Designing a minibinder against a SnoaL-like domain

How do you bind a surface where acidic and basic side chains stand close together on exposed strands, with threonines and a few hydrophobic groups between them? Any polar group that gets covered gives up water and needs something in return. That is the problem posed by this site on a SnoaL-like domain-containing protein from Dothideomycetes.

Target sequence: MSNINPLDILAIKNVVSRYCQALDTKDFDMLEKVFVPDVDADYPFNSSMNNVKEVASAIKKRLGPVRTHHNLTTQTITFRSDAQTARVVTYFHGIHFGQGPHEGKMLSAFGKYVDNMVMLEAKDGDFEGVRGASGVWRIKDRTVTFTQRIGDENIMKEH

Starting minibinder, 85 residues: DSDEKEDIAESKLRLFKRALEKAKRNAENGDDDDLEDDIETAEDILDDFLAFVDANGLDDDDGGDILFAFLPLADEFFAFLRERR

The predicted pose of the binder on its target:
Amino acid sequence: MSNINPLDILAIKNVVSRYCQALDTKDFDMLEKVFVPDVDADYPFNSSMNNVKEVASAIKKRLGPVRTHHNLTTQTITFRSDAQTARVVTYFHGIHFGQGPHEGKMLSAFGKYVDNMVMLEAKDGDFEGVRGASGVWRIKDRTVTFTQRIGDENIMKEH
Amino acid sequence: DSDEKEDIAESKLRLFKRALEKAKRNAENGDDDDLEDDIETAEDILDDFLAFVDANGLDDDDGGDILFAFLPLADEFFAFLRERR
């Protein structure tokens, strides 16, 4: 019998959204409030990353040539029996806009984030805007897969 | 366009292989909670791969290289699951 705090659902949603905010504003320090420090992350082009700094560096390099806007859509949240871990599947559409020699060109990536998330103690009573949650949530393990990519892949190349 | 579909399929296979490797490591280490997570991830990727291959016609003719890479991994995964039952 699970004792799920509904505010943890909101905390989880904020964490997944904060990932996209970090990417779209290129504020990659925010990822330290998305992932645990020793996150295990597998991306289509960067598998076997095992810490948040590695993830931030890989994403910073990949998104350097473009501006982005990420849409999060269909999502399921399934709490484990301990109510302190959850499996979260979120569909995304990452819109990439070319810059410089690629101005005016676009690339859309569709896929999903498959996240195993954990709850941590809120440090100094900071619940990151979700007062009443049971703690702060972080992604412990992430797998990213694409369902479709449409547009000009060349905009992702350094120039 | 067809090169992009093949690249996506190949990346799904790499993710599937990675998830299987993580499951085997967690099983060897007795990390039962992480093992359940890895098995669920491997199953999700397997289903996702099969649906993608079917929807994009990669299970025919010129897609044979993808299927040859897939079949040994699938056999390995189902053998792993049988061992755990």
């Amino acid at each position: 019998m699970s004792n799920i705090n509904p505010l943890d659902i909101l905390a989880i949603k904020n964490v997944v959204s904060r990932y996209c905010q970090a990417l779209d504003t290129k504020d990659f320090d925010m990822l330290e409030k998305v992932f645990v420090p020793d996150v295990d992350a597998d991306y289509p082009f960067n598998s076997s990353m095992n810490n948040v700094k590695e993830v931030a560096s890989a994403i910073k390099k990949r998104l350097g040539p473009v501006r982005t806007h990420h849409n999060l859509t269909t999502q399921t949240i399934t709490f484990r029996s301990d109510a302190q871990t959850a499996r979260v599947v979120t569909y995304f559409h990452g819109i990439h806009f070319g810059q410089g020699p690629h101005e005016g060109k676009m690339l859309s990536a569709f896929g999903k984030y498959v996240d195993n998330m954990v709850m941590l103690e809120a440090k100094d009573g900071d619940f990151e805007g979700v007062r009443g949650a049971s703690g702060v949530w972080r992604i412990k393990d992430r797998t990213v897969t694409f369902t479709q990519r449409i547009g000009d892949e060349n905009i992702m190349k350094e120039h | 366009d067809s090169d992009e579909k093949e690249d996506i399929a190949e990346s799904k296979l790499r993710l599937f292989k990675r998830a299987l490797e993580k499951a085997k490591r967690n099983a060897e280490n007795g990390d039962d909670d992480d093992l359940e997570d890895d098995i669920e991830t491997a199953e999700d990727i397997l289903d996702d791969f099969l649906a993608f291959v079917d929807a994009n016609g990669l299970d025919d003719d010129d897609g044979g290289d993808i299927l040859f890479a897939f079949l040994p991994l699938a056999d390995e995964f189902f053998a792993f699951l049988r061992e755990r039952r």

All structures and changes in binding here come from computation, not from experiment.

The binder starts with two helices on the site. Helix 1 runs from the target's Arg149, past Pro44, to an acidic cluster of Asp40, Asp42 and Asp141. Helix 2 presents carboxylates to the target's Arg80, Arg87 and Lys140. Each round mutates the parent, meaning the best design so far, and is judged against it. Mutations always refer to the binder.

Round 1, Lys5Gln/Lys22Arg, gives a poorer predicted binder. In helix 1, Lys5 hydrogen bonds to the target's Gln148, while Gln5 finds no lasting partner. Lys22 pairs with the whole acidic cluster, but Arg22 reaches only Asp42, and binder Arg18 also loses target Asp40. Keeping a charge need not keep its geometry, though either mutation could be responsible.

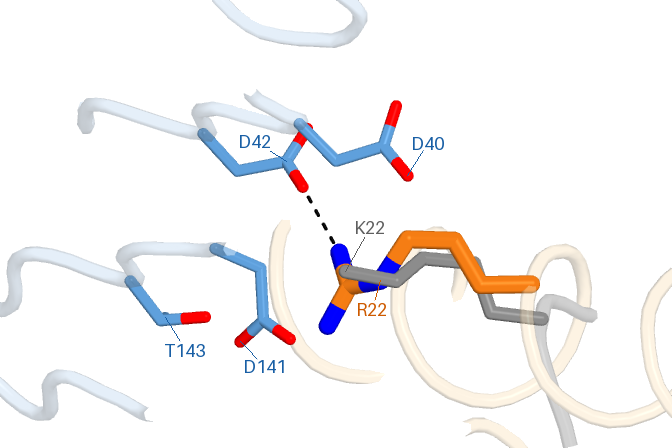
Lys22Arg, with the old side chain in gray, the new one in orange, and target Asp40, Asp42 and Asp141 in blue. Only one of the repeated predictions is pictured each time, with dashes for its possible hydrogen bonds; the discussion ignores those that don't recur across predictions.

In round 2, Leu15Gln/Lys22His is predicted to bind far more weakly. The parent's Leu15 rests against target Asp42, Thr143 and Thr145, but the variant cannot be placed reliably, so its contacts are unknown. Histidine is shorter than lysine and mostly neutral, which probably makes it a poor partner for the aspartates.

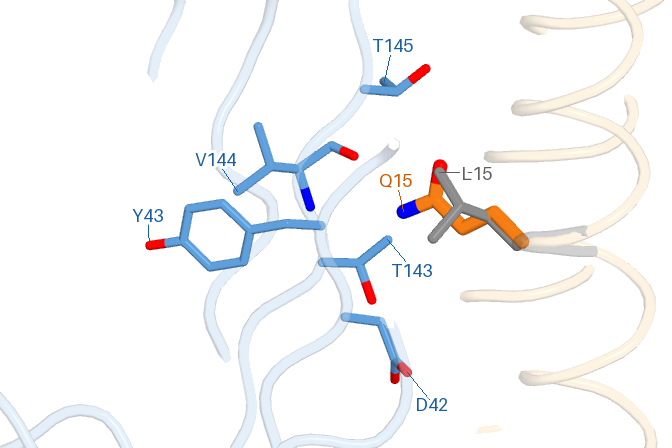
Leu15Gln, overlaid on the parent's pose, near target Asp42, Thr143 and Thr145.

Round 3 makes Glu4Val/Lys5Ile/Leu15Tyr/Asp34Ser, and predicted binding is greatly reduced. No dependable complex emerges. The mutations remove side chains that hydrogen bond to the target's Arg149 backbone and Gln148, along with the salt bridge from binder Asp34 to target Lys140. Tyrosine may also be too bulky at position 15, but these effects cannot be separated.

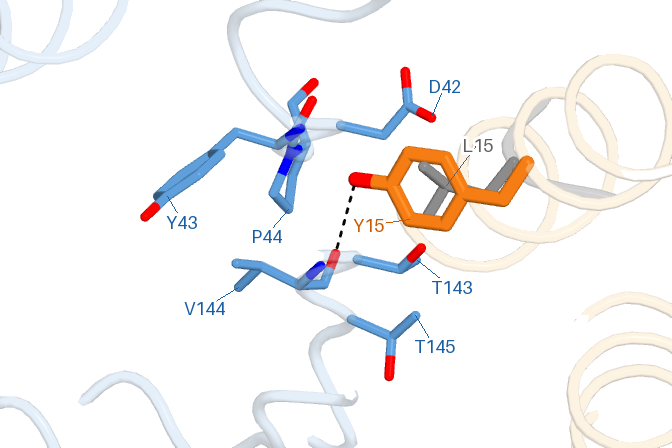
Leu15Tyr beside target Asp42, Pro44, Thr143 and Thr145.

With Arg18Leu/Asp37Glu/Glu40Leu/Asp44Ser in round 4, the modelled interface deteriorates badly, leaving the binder's position uncertain. In the parent, Arg18 pairs with target Asp40 and Asp42 and hydrogen bonds to Ser48, none of which leucine can do. Binder Asp37, Glu40 and Asp44 engage the target's Arg80 and Arg87 between them, so charge pairing probably suffers on both helices.

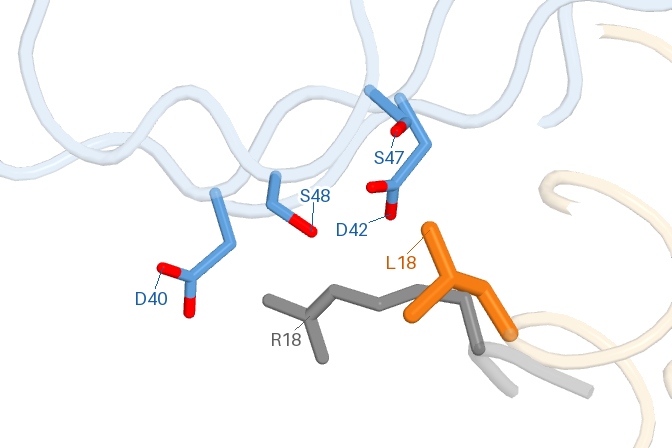
Arg18Leu with target Asp40, Asp42 and Ser48.

Round 5 brings Glu4Lys/Asp37Gly/Thr41Ile/Asp44Ser, a much poorer predicted binder with no trustworthy placement. Lys4 would relieve repulsion from target Glu153, but puts a positive charge beside Arg149. Helix 2 meanwhile gives up polar partners for target Arg80 and Arg87, and takes on a glycine, which tends to destabilize helices.

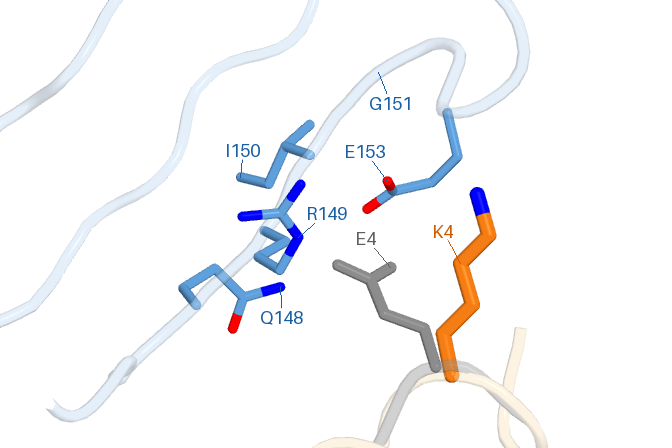
Glu4Lys, superimposed on the parent's pose, near target Arg149 and Glu153.

Thr41Met/Asp48Gln, in round 6, is predicted to weaken binding sharply. The parent's Thr41 hydrogen bonds to target Arg87, while its Asp48 only grazes the area around Lys112 and Thr145. The variant has no settled binding mode to inspect. The lost hydroxyl, the added bulk and the lost charge are all possible causes.

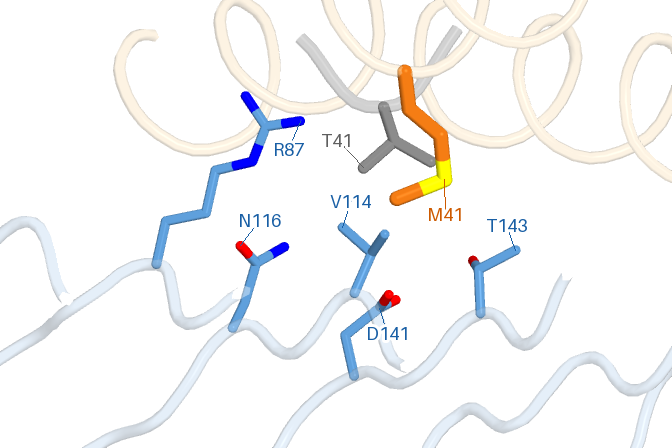
Thr41Met among target Arg87, Val114 and Thr143.

Round 7 tests Lys22Leu/Glu40Ile, and predicted binding falls steeply. Lys22 pairs with the target's acidic cluster and Glu40 with its Arg80 and Arg87, and hydrocarbon side chains can replace neither interaction. The new complex is too uncertain to read, but leaving clustered aspartates without their lysine is plausibly costly.

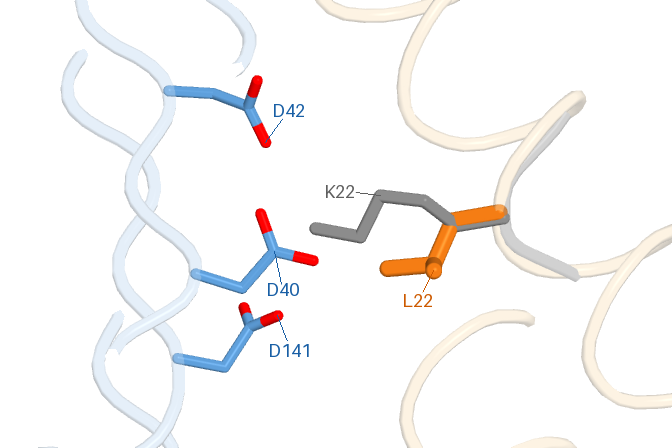
Lys22Leu, laid over the parent's pose, facing target Asp40, Asp42 and Asp141.

In round 8, Lys12Thr/Lys22Arg/Asp37Gln/Glu40Trp is a far poorer predicted binder, with no clear docking position. Lys12 hydrogen bonds to target Thr145 and the Phe146 backbone, which threonine may be too short to reach. The variant also repeats the arginine of round 1 and removes negative charge opposite target Arg80 and Arg87.

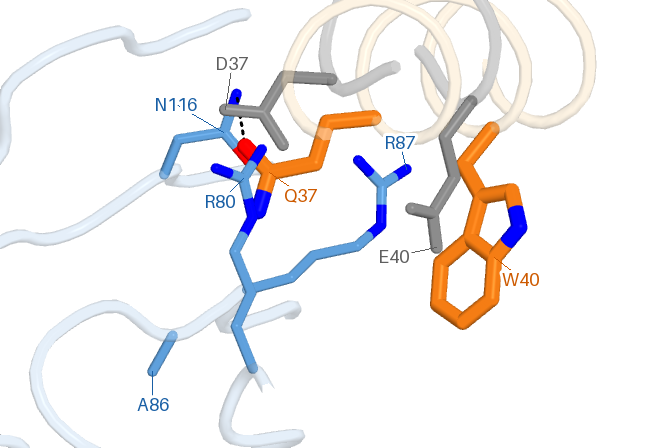
Asp37Gln and Glu40Trp near target Arg80, Arg87 and Asn116.

Round 9, Leu15His/Lys22His/Asp37Glu/Glu40Gln, is predicted to bind much more weakly and yields no credible arrangement. As in round 2, a polar group replaces the leucine lying on the target's strands, and the acidic cluster loses its lysine. Those shared changes may explain both results, although Gln40 also forfeits the salt bridges of Glu40.

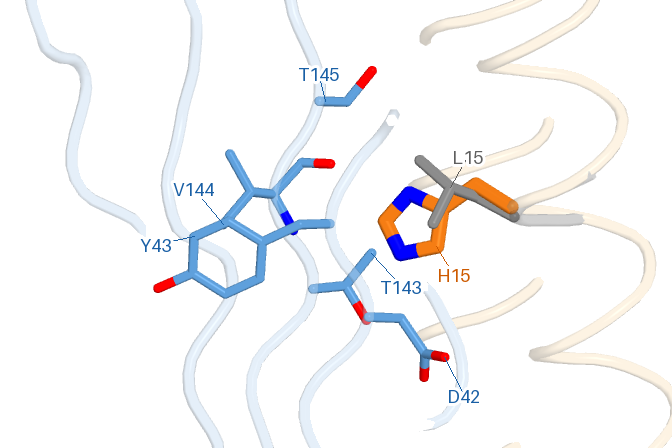
Leu15His, mapped onto the parent's pose, beside target Asp42, Thr143 and Thr145.

Round 10 makes Glu4Val/Glu40Leu, and predicted binding is improved. Glu4 hydrogen bonds to the target's Arg149 backbone but sits close to the like charge of Glu153, whereas Val4 nestles against both residues. Leu40 gives up the salt bridges to target Arg80 and Arg87 while still lying against Arg87. Arg80 finds new binder partners in Glu36 and the Asp33 backbone. Binder Thr41 now touches target Thr143, as Leu15 draws away from Thr143 and Thr145.

Relief of repulsion and packing along the arginine side chains are reasonable explanations, though neither mutation is tested alone. Each appeared in a much poorer predicted binder, in round 3 or 4, so a combination's result need not apply to every member. This variant becomes the parent.

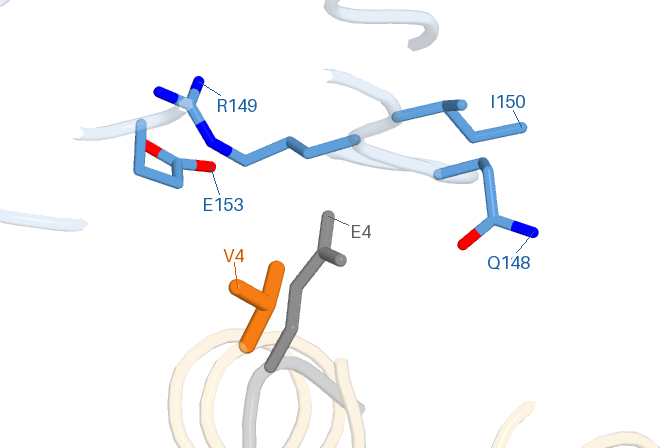
Glu4Val next to target Arg149 and Glu153.

With Ser2Asn/Lys12Tyr/Leu35Ala/Phe52Tyr in round 11, the modelled interface improves. Tyr12 keeps the hydrogen bond to the target's Phe146 backbone and adds packing against Thr145. In helix 2, Tyr52 settles onto target Thr147, which Phe52 only brushed. Positions 2 and 35 make no persistent contact before or after.

Elsewhere, binder Asp48 gains a salt bridge to target Lys112, and target Arg80 trades Glu36 for Asp34 while resting against Asp33. Tyrosine's ring and hydroxyl plausibly suit this partly polar, threonine-rich strand, but the credit belongs to the set. All four mutations carry forward into the new parent.

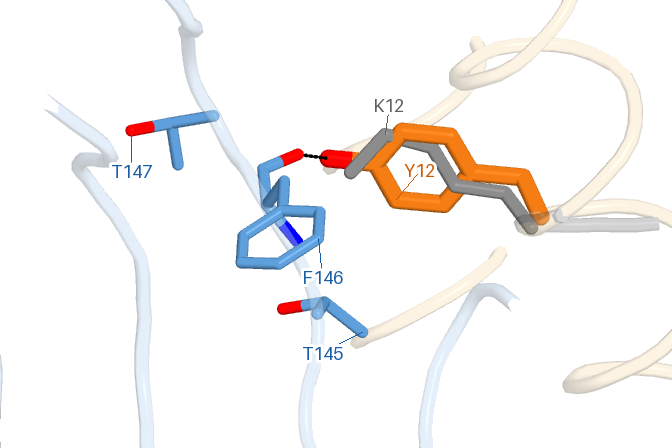
Lys12Tyr alongside target Thr145, Phe146 and Thr147.

Round 12 brings Leu15Phe/Arg18Ser/Lys22Met/Asp48Trp, which is predicted to weaken binding severely. It removes the charges of Arg18 and Lys22 from the target's acidic cluster, enlarges the residue touching Asp42, and takes away the partner of Lys112. With no reliable structure, the lost salt bridges are only the likeliest explanation.

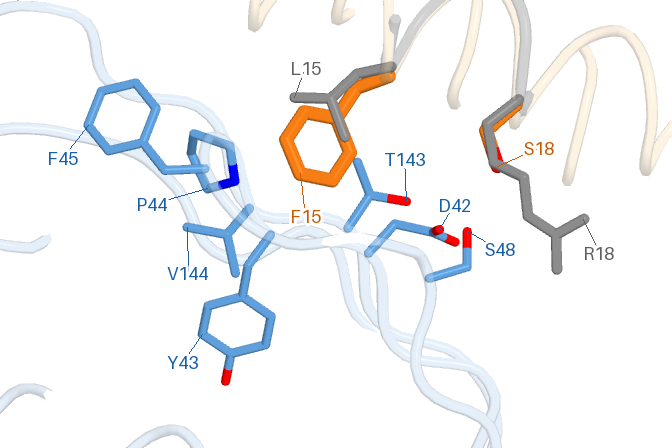
Leu15Phe and Arg18Ser, overlaid on the parent's pose, near target Asp42, Ser48 and Thr143.

In round 13, Arg18Lys/Asp34Tyr/Asp37Glu/Thr41Asp is predicted to bind far more weakly. Lys18 still pairs with target Asp40 and Asp42 but misses Ser48, and binder Lys22 loses Asp42. Tyr34 drops the salt bridges to target Arg80 and Lys140. Glu37 holds Arg80 but lets go of Arg87 and Asn116, while Asp41 pairs with Arg87 and leaves Thr143. A new salt bridge apparently cannot make up for so much lost fit.

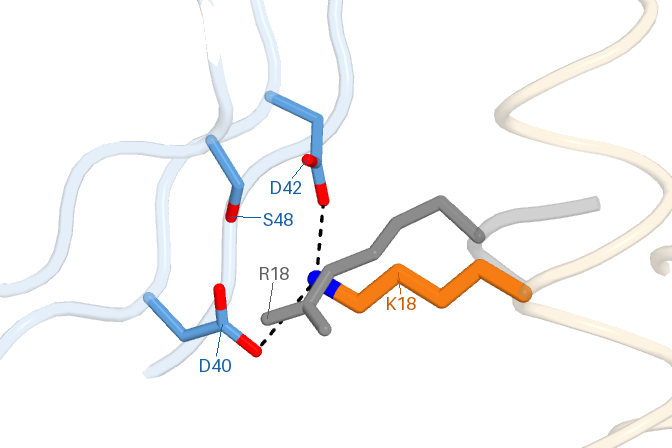
Arg18Lys facing target Asp40, Asp42 and Ser48.

Ser11Ala/Asp37Ile, in round 14, reduces predicted binding. Ala11 touches target Pro44 and Phe45 just as serine does. Ile37 lies against target Arg80 and Asn116, but the salt bridge to Arg80 and the backbone hydrogen bond to Arg87 are gone. Binder Asp33 and Asp34 also lose hold of Arg80. That points to position 37, without proving the alanine harmless.

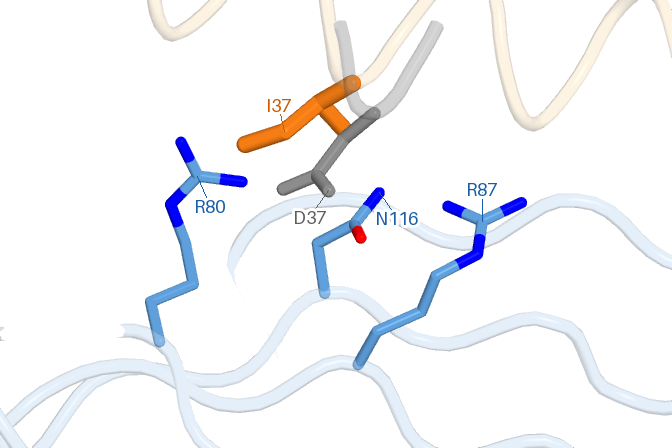
Asp37Ile among target Arg80, Arg87 and Asn116.

Round 15 tests Ser11Tyr/Arg14Thr/Thr41Leu/Asp44Tyr, and the modelled interface deteriorates greatly. Tyr11 hydrogen bonds to the backbones of target Asp42 and Val144, and Tyr44 covers Val89, Lys112 and Val114, where aspartate made little contact. Against that, Thr14 loses the hydrogen bond to the target's Pro44 backbone, and Leu41 exchanges the one to Arg87 for contact with Val114. These contacts do not readily explain so large a drop.

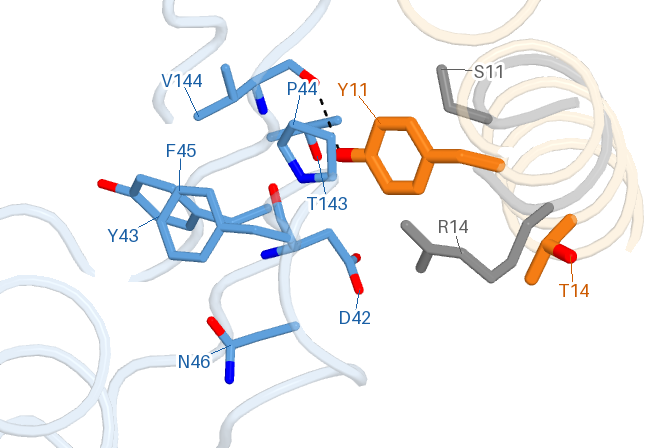
Ser11Tyr and Arg14Thr near target Asp42, Tyr43, Pro44 and Val144.

Round 16, Val4Leu/Leu15Ala, gives a much poorer predicted binder. Leu4 keeps target Glu153 but moves from Arg149 to Phe45, and Ala15 no longer reaches Asp42. Binder Asp7 and Ser11 lose Phe45, and Lys22 loses its salt bridge to Asp42. Changes spread this far along helix 1 suggest that side chain size at these positions helps seat it.

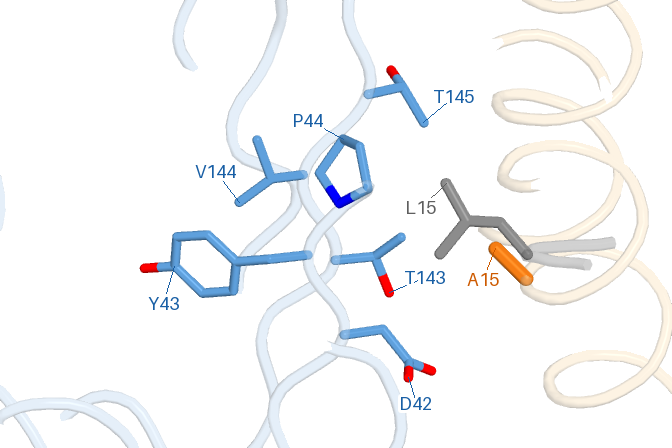
Leu15Ala beside target Asp42, Thr143 and Thr145.

In round 17, Arg14Asn/Thr41Gln is predicted to bind more weakly. Gln41 preserves threonine's contacts with target Arg87 and Thr143 and adds Val114, but Asn14 loses the hydrogen bond to the Pro44 backbone. Binder Arg18 shifts toward target Asn46 and Ser47, giving up its bonds to Asp40 and Ser48, and binder Leu40 comes off Arg87. The cost may lie partly in these disturbed neighbours.

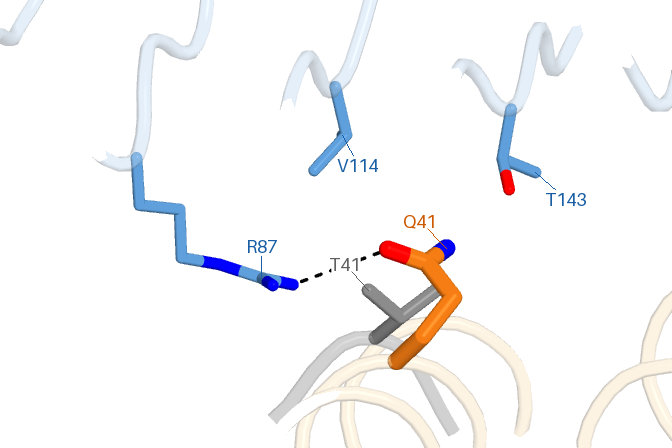
Thr41Gln with target Arg87, Val114 and Thr143.

The best design overall comes from round 11. It carries Ser2Asn/Glu4Val/Lys12Tyr/Leu35Ala/Glu40Leu/Phe52Tyr and is a far better predicted binder than the start, with a confidently modelled interface.

Its sequence: DNDVKEDIAESYLRLFKRALEKAKRNAENGDDDDAEDDILTAEDILDDFLAYVDANGLDDDDGGDILFAFLPLADEFFAFLRERR

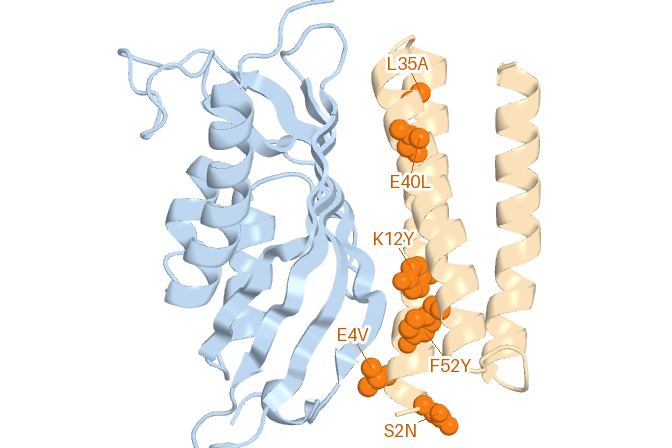
The whole final complex, with the target in pale blue, the binder in pale orange, and side chains that differ from the start as orange spheres.

The predictions favor a binder that matches both charged patches. On helix 1, that means Arg18 and Lys22, joined by Arg25, opposite the target's Asp40, Asp42 and Asp141, with Arg14 reaching the Pro44 backbone. On helix 2, Asp34 and Asp37 hold target Arg80, Asp34 also pairs with Lys140, and Asp48 meets Lys112. Binder Thr41 offers a compact hydrogen bonding partner to target Arg87.

Around those charges, the predictions favor well-sized packing groups: Val4 against target Arg149 and Glu153, Ile8 against Phe146, a small Ser11 against Pro44 and Phe45, Leu15 against Asp42, and Leu40 along Arg87. Binder tyrosines at 12 and 52 cover the target's Thr145 and Thr147.

They disfavor stripping the charge from binder positions 18, 22 or 37, replacing Leu15 or Thr41, and shortening Arg14. Even the conservative Arg18Lys, Lys22Arg and Asp37Glu appear only in poorer predicted binders. Every mutation came with others, so these preferences are inferences, but together they suggest that this target wants side chains of the right reach as well as the right charge.